# Interface substitutions in a nanobody against an Akkermansiaceae BppU domain protein

The target is a BppU N-terminal domain-containing protein from an Akkermansiaceae bacterium.

Target sequence: MPIIRKVTDIAAAGTFFPLQGSQYEYLPFNALIEFAIVNRDATGTNDLKATVYSGSDVLQEQANVDVKATATAVYPDDFLLQDVAAAGERIGVQLDSVASANAICLTVVRITPL

Starting nanobody, numbered sequentially: QVQLQESGGGLVQAGGSLRLSCAASGSTSSIRAMGWYRQAPGKEREFVAGIFTNGYAIYADSVKGRFTISRDNAKNTVYLQMNSLKPEDTAVYYCAVLKSYNVSEDDISDSDAAYWGQGTQVTVSS

A model of the two together, with the target as the first chain:
Amino acid sequence: MPIIRKVTDIAAAGTFFPLQGSQYEYLPFNALIEFAIVNRDATGTNDLKATVYSGSDVLQEQANVDVKATATAVYPDDFLLQDVAAAGERIGVQLDSVASANAICLTVVRITPL
Amino acid sequence: QVQLQESGGGLVQAGGSLRLSCAASGSTSSIRAMGWYRQAPGKEREFVAGIFTNGYAIYADSVKGRFTISRDNAKNTVYLQMNSLKPEDTAVYYCAVLKSYNVSEDDISDSDAAYWGQGTQVTVSS
Repeated sequence: MPIIRKVTDIAAAGTFFPLQGSQYEYLPFNALIEFAIVNRDATGTNDLKATVYSGSDVLQEQANVDVKATATAVYPDDFLLQDVAAAGERIGVQLDSVASANAICLTVVRITPL
Repeated sequence: QVQLQESGGGLVQAGGSLRLSCAASGSTSSIRAMGWYRQAPGKEREFVAGIFTNGYAIYADSVKGRFTISRDNAKNTVYLQMNSLKPEDTAVYYCAVLKSYNVSEDDISDSDAAYWGQGTQVTVSS
């Protein structure tokens, strides 16, 4: 079972694409896709927004990414966004930040072949 | 420009400990992450450990539980505490500033580093 683990350093306001260019950005098989996005903002400010998509499906659009003190993703509790996707479909996460200079965003994607 | 100065390398018996230090100087306000790589004779340089300014640390699987990276932000200095050393840990250890804002936690390579130190030799005798 492939698992994508990306660490994105949120140093300034901007837009970030943690999954772009990754091996499984385009699915090689039909799969269950499970996403966890964890915001480790040292200040506790909730200024990070995430858009999550799987093929043509928008699973979440511009939603606050909760700050989590442990800065880790716990399966299954943190994997709240799920979709069944076909081979050849693209998966993606877009992160938008307005002001965080000390945040680390963890993006974890579990890919279960079907 | 950033200059990196490593210290603390040397010869140690297997099972022993060493602490490496790396001080950064120059344009240090732009540093978001620093870390350590190592290169054993005849092998490719590999990532060992890295730490972000907020304290989040990443370790190579081969050193998890034995090595600890830490940071003194006031001194722009990172430390690598190496415990339970093995002969296979013998290498030149390089301090680096990481340029990457988006890294694969399990696939960090030389291309993720922007600045390098000169290296310090660590030799673990059996």

All structures and binding outcomes here come from computed models of the complex, and none is measured.

## N54D

The binder's Asn54, in CDR2, hydrogen-bonds to the backbone of target Asn102. Here's what N54D does to this binder: it greatly raises predicted affinity over the starting design, so this mutant becomes the baseline.

Asp54 forms a salt bridge with target Arg40 and rests against target Ile104. Pairing those charges probably drives the gain, although contacts also shift elsewhere, with CDR3 trading a backbone hydrogen bond to target Asp9 for one to Val7.

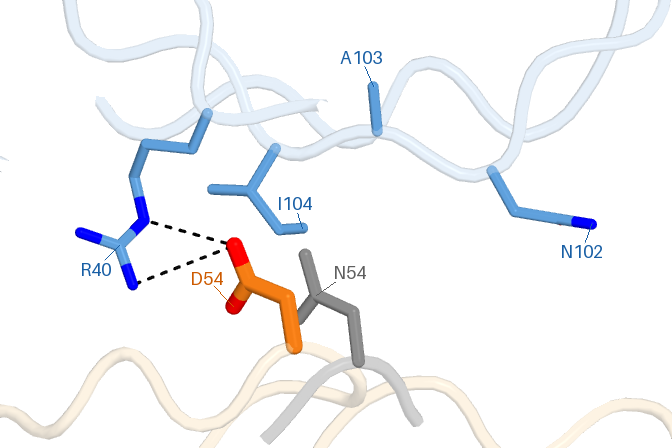
N54D near target Arg40, Asn102 and Ile104, with the old side chain gray, the new one orange and target residues blue. The close-ups each come from a single predicted structure, whose polar contacts are dashed; a bond that most other predictions lack is treated as absent in the text.

## F52A

Phe52 in CDR2 lies against target Val7 and Ile104. The predicted effect of F52A is strongly unfavorable for binding, and the baseline keeps Phe52.

The mutant has no reliable bound position. Alanine's methyl group is presumably too small to cover the two hydrophobic strand residues that the ring spans.

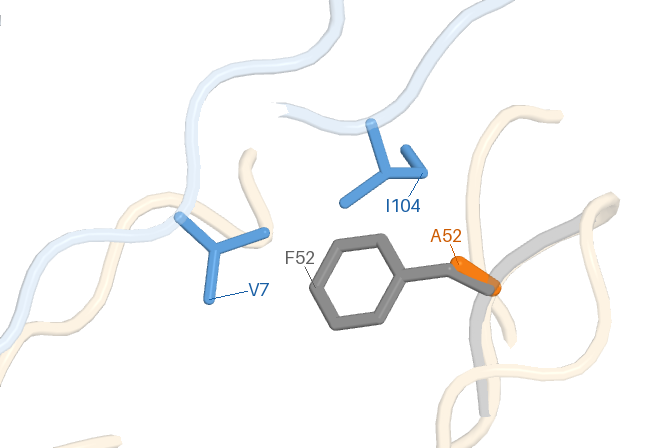
F52A overlaid on the baseline pose, with target Val7 and Ile104.

## Y56K

Tyr56, also in CDR2, touches target Val7, Arg40 and Leu106. Here's the takeaway for Y56K: modelled binding deteriorates sharply, so tyrosine stays.

No convincing complex emerges. Lysine gives up the aromatic surface and would bring a positive charge near target Arg40, and either could hurt.

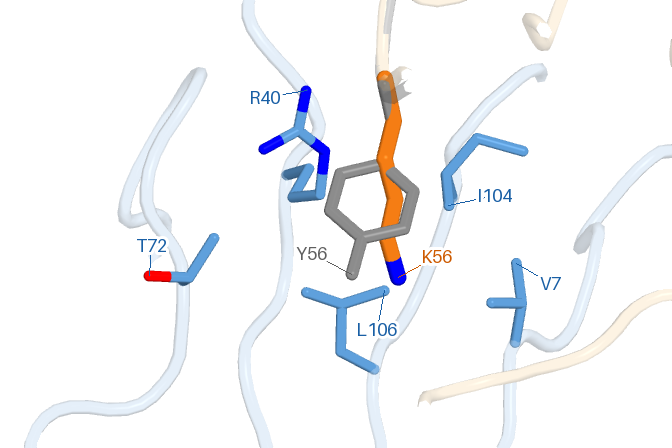
Y56K overlaid on the baseline pose, with target Val7, Arg40 and Leu106.

## R32H+E105F

Arg32 in CDR1 forms a salt bridge with target Asp9 and touches target Ala11 and Asn102. Glu105 in CDR3 pairs backbones with target Arg5 and lies against Arg5 and Val7. This mutant's predicted affinity sinks far below the baseline, and neither substitution is kept.

The model cannot place the binder with confidence. Both substitutions remove a charge that complements a target neighbor, but their effects can't be separated here.

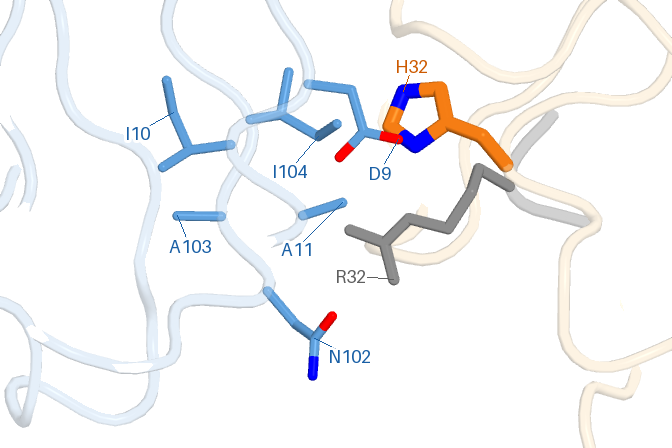
R32H overlaid on the baseline pose, with target Asp9, Ala11 and Asn102.

## R32H+S100F

Both binder residues engage target Asp9, Arg32 through its salt bridge and CDR3's Ser100 through a hydrogen bond and close contact. Here's what R32H+S100F does: it lowers predicted affinity steeply, leaving the baseline unchanged.

The binding mode becomes uncertain. Histidine is mostly neutral and phenylalanine has no hydroxyl, so the target's carboxylate may lose two partners at once.

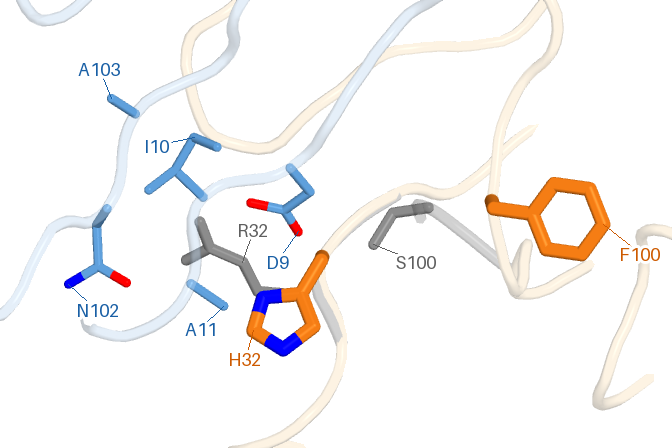
R32H+S100F overlaid on the baseline pose, with target Asp9, Ile10 and Ala11.

## R32A+N102Y

Binder Arg32 pairs with target Asp9, while the binder's own Asn102, in CDR3, hydrogen-bonds to the backbones of target Val7 and Pro18 and leans on that proline. The computed effect of R32A+N102Y is highly unfavorable for binding, and the pair is dropped.

There is no trustworthy pose to inspect. Losing the salt bridge could be enough, though the bulky tyrosine may also fit poorly.

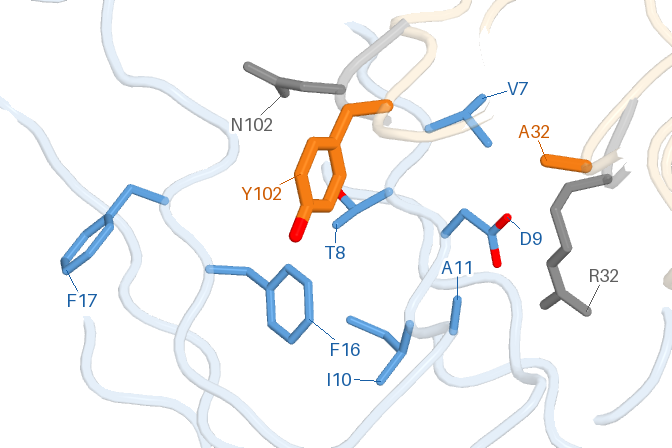
R32A+N102Y overlaid on the baseline pose, with target Val7, Asp9, Ala11 and Phe16.

## I31L+Y101N

Ile31 in CDR1 makes no consistent target contact, while Tyr101 in CDR3 rests on target Thr8 and Phe16. The takeaway for I31L+Y101N is that predicted binding improves, and both join N54D in the baseline.

Leu31 still has no regular partner, Asn101 only grazes target Val7, Thr8 and Asp9, and binder Asn102 loses its backbone bond to Val7. These contacts don't explain the gain, and neither substitution can be credited alone.

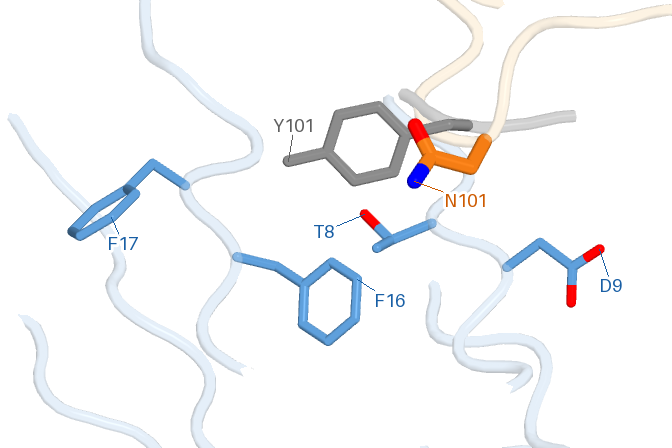
Y101N beside target Thr8, Asp9 and Phe16.

## D54K

Binder Asp54 holds the salt bridge to target Arg40 and touches Ile104. The D54K mutant's affinity is expected to fall far below the baseline, so aspartate stays.

Lys54 finds a different salt bridge, to target Asp41, hydrogen-bonds to the backbone of target Asn102 and still touches Ile104. Meanwhile, CDR3 loses packing against target Arg5 and Lys6. The new pairing apparently cannot replace the one with Arg40, which may also repel the lysine.

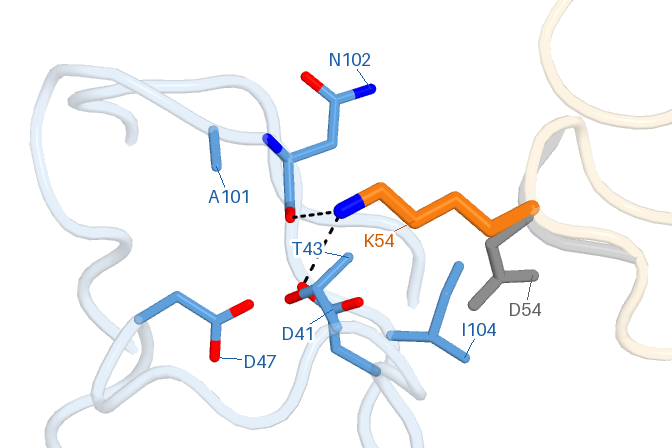
D54K with the old binder overlaid on the new pose, near target Asp41, Asn102 and Ile104.

## N102H+D106Q

Binder Asn102 touches target Pro18 and bonds to its backbone, while Asp106, further along CDR3, only brushes target Ile3 and Arg5. Here's what N102H+D106Q does: it cuts modelled affinity severely, and neither is carried forward.

His102 hydrogen-bonds to target Thr8 and contacts Thr8, Phe16 and Pro18. Gln106 bonds to the backbones of target Ile3 and Arg5. However, the Pro18 hydrogen bond disappears, as does the one from binder Ser104 to target Lys6. Those losses, plus the removal of a negative charge near Arg5, may outweigh the new contacts.

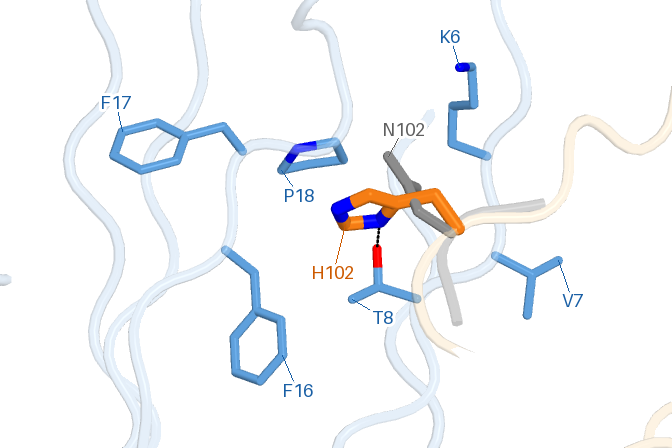
N102H beside target Thr8, Phe16 and Pro18.

## Y56W

Binder Tyr56 still sits against target Val7, Arg40 and Leu106. For Y56W, the predicted effect is very unfavorable for binding, and the baseline stands.

Trp56 touches target Arg40 and Ala71 but leaves Val7 and Leu106. Being aromatic seems insufficient, probably because the larger ring cannot settle onto the same hydrophobic patch.

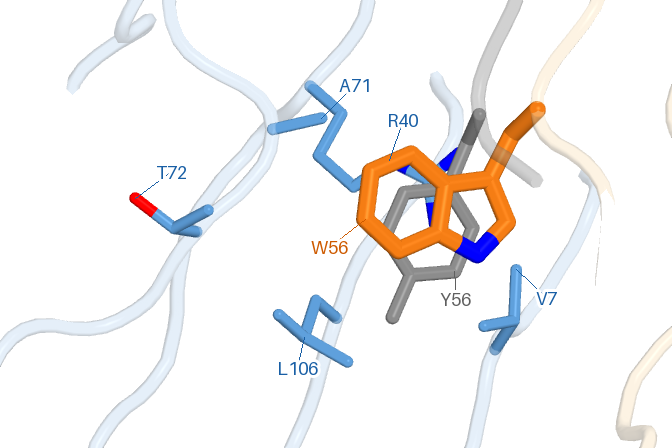
Y56W among target Val7, Arg40, Ala71 and Leu106.

## E105R

Binder Glu105 lies along target Arg5 and Val7, with a backbone hydrogen bond to Arg5. Here's the takeaway for E105R: computed binding deteriorates badly, so glutamate remains.

The prediction settles on no dependable pose. Reversing the charge next to target Arg5 plausibly turns attraction into repulsion.

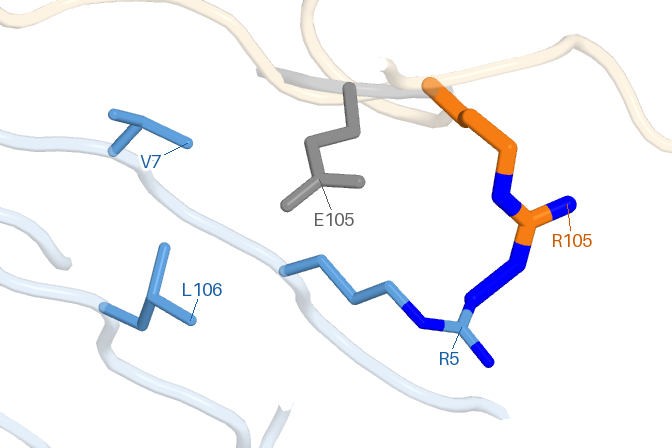
E105R beside target Arg5, Val7 and Leu106.

## R32M+Y56Q

In this baseline, binder Arg32 pairs with target Asp9, touches Ala11 and hydrogen-bonds to target Asn102. Binder Tyr56 covers target Val7, Arg40 and Leu106. The double mutant's predicted affinity drops far below the baseline, and it is set aside.

Its placement on the target is unresolved. Methionine is long but uncharged, and glutamine lacks the ring, so either might be responsible.

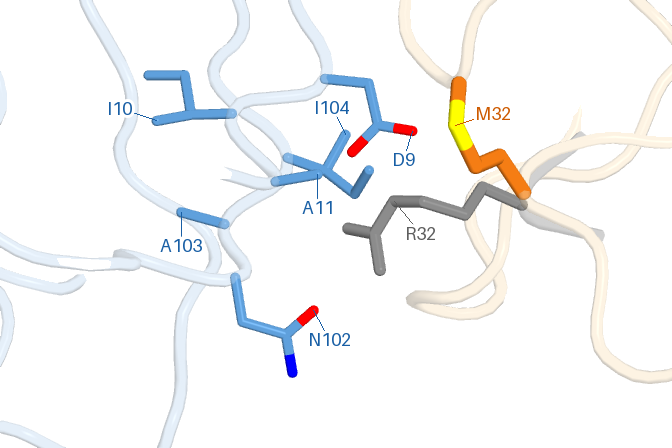
R32M overlaid on the baseline pose, with target Asp9, Ala11 and Asn102.

## R32Q

This time binder Arg32, with its contacts to target Asp9, Ala11 and Asn102, changes alone. Here's what R32Q does: it greatly lowers expected affinity, so arginine is retained.

No well-defined complex is predicted. Glutamine can hydrogen-bond but is shorter and neutral, which suggests that arginine's charge and reach matter. That also fits every double mutant that replaces Arg32.

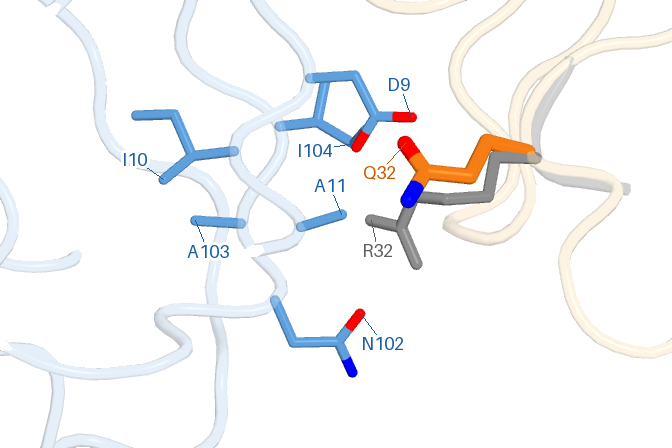
R32Q overlaid on the baseline pose, with target Asp9, Ala11 and Asn102.

## D54W

Binder Asp54 sits against target Ile104, paired with Arg40. The modelled effect of D54W is heavily unfavorable for binding, and Asp54 is kept.

The binder gets no reliable placement. Tryptophan removes the charge and adds considerable bulk. With asparagine, lysine and tryptophan all trailing aspartate, this site appears to prefer a small acidic residue.

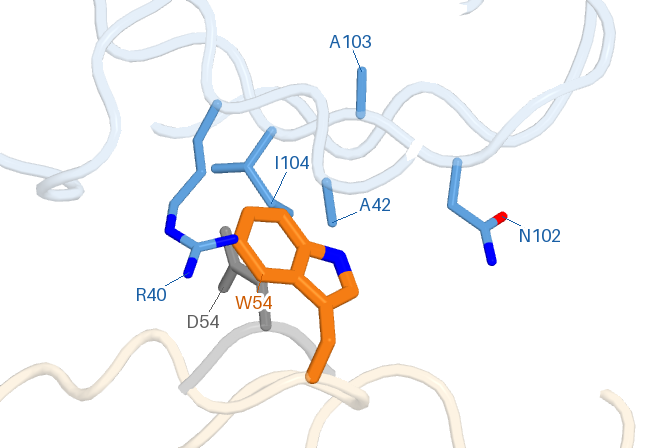
D54W near target Arg40, Asn102 and Ile104.

## S104D

Ser104 in CDR3 touches target Lys6 and hydrogen-bonds to it. The takeaway for S104D is that predicted binding improves, and the substitution enters the baseline.

Asp104 stays against Lys6, but shows neither the hydrogen bond nor a salt bridge. The contacts alone don't account for the gain. General attraction to the positively charged Arg5 and Lys6 stretch of the target is one possibility.

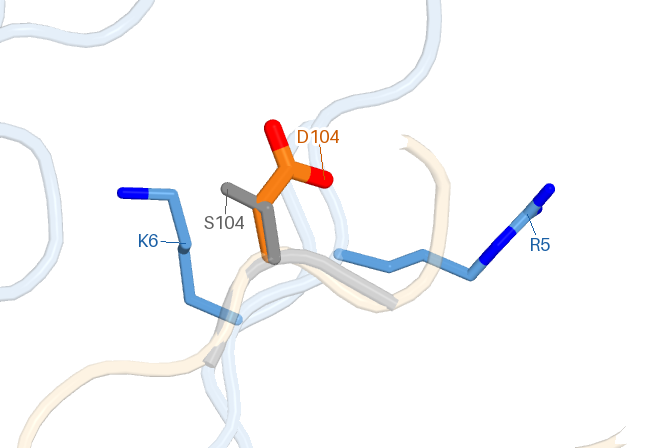
S104D beside target Arg5 and Lys6.

## D106G

In the updated baseline, binder Asp106 forms a salt bridge with target Arg5. The D106G mutant's predicted affinity falls below the baseline, so aspartate stays.

Gly106 makes no lasting target contact. The missing charge pair is the likely cost, and glycine may also loosen the loop.

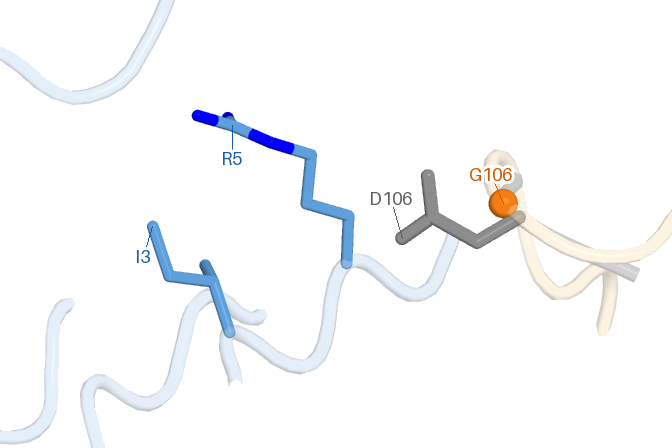
D106G near target Ile3 and Arg5.

## E105W

Binder Glu105 still pairs backbones with target Arg5 and contacts Arg5 and Val7. The predicted effect of E105W is strongly unfavorable for binding, and it is not adopted.

Trp105 preserves those contacts, and binder Asp104 even gains a salt bridge to target Lys6, but binder Tyr56 loses touch with target Leu106. The indole may disturb that neighboring packing. Lost negative charge could also matter, since the phenylalanine and arginine substitutions here share it.

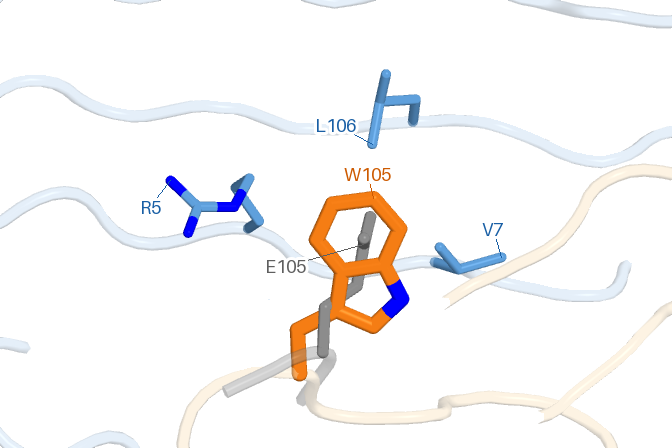
E105W beside target Arg5, Val7 and Leu106.

## The resulting design and what the target wants

The best design is I31L+N54D+Y101N+S104D, which has a confidently modelled interface and is predicted to bind far better than the starting nanobody.

Final sequence: QVQLQESGGGLVQAGGSLRLSCAASGSTSSLRAMGWYRQAPGKEREFVAGIFTDGYAIYADSVKGRFTISRDNAKNTVYLQMNSLKPEDTAVYYCAVLKSNNVDEDDISDSDAAYWGQGTQVTVSS

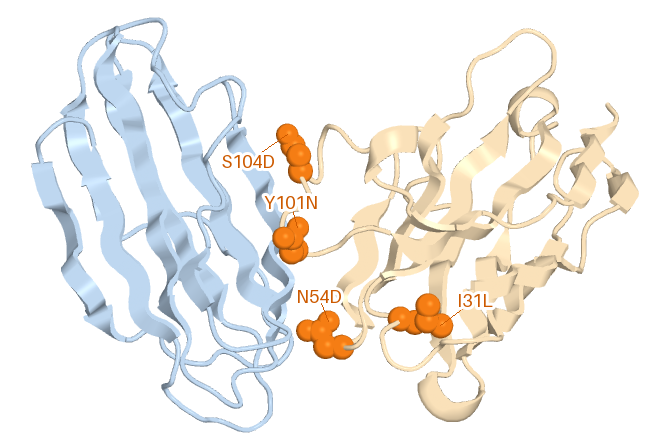
The final complex, with the target pale blue, the binder pale orange and the I31L, N54D, Y101N and S104D side chains as orange spheres.

The predictions favor a CDR3 that runs along a target strand, with binder Ser100, Val103 and Glu105 making backbone hydrogen bonds to target Asp9, Val7 and Arg5, respectively. They also favor acidic side chains at binder positions 104 to 106, near target Arg5 and Lys6. Binder Asn102 looks worth keeping against target Pro18, though it is only ever changed in double mutants, while position 101 does not appear to need an aromatic ring.

In the other loops, the models prefer binder Arg32 opposite target Asp9, and binder Asp54 opposite target Arg40. The binder's Phe52 and Tyr56 supply rings that suit the target's hydrophobic Val7, Ile104 and Leu106.

The predictions argue against neutralizing or reversing these charges, trimming Phe52 to alanine, putting lysine at 56, or placing tryptophan at binder positions 54, 56 or 105. Extra contacts alone are a poor guide here, because several mutants gain new ones and are still predicted to bind much worse.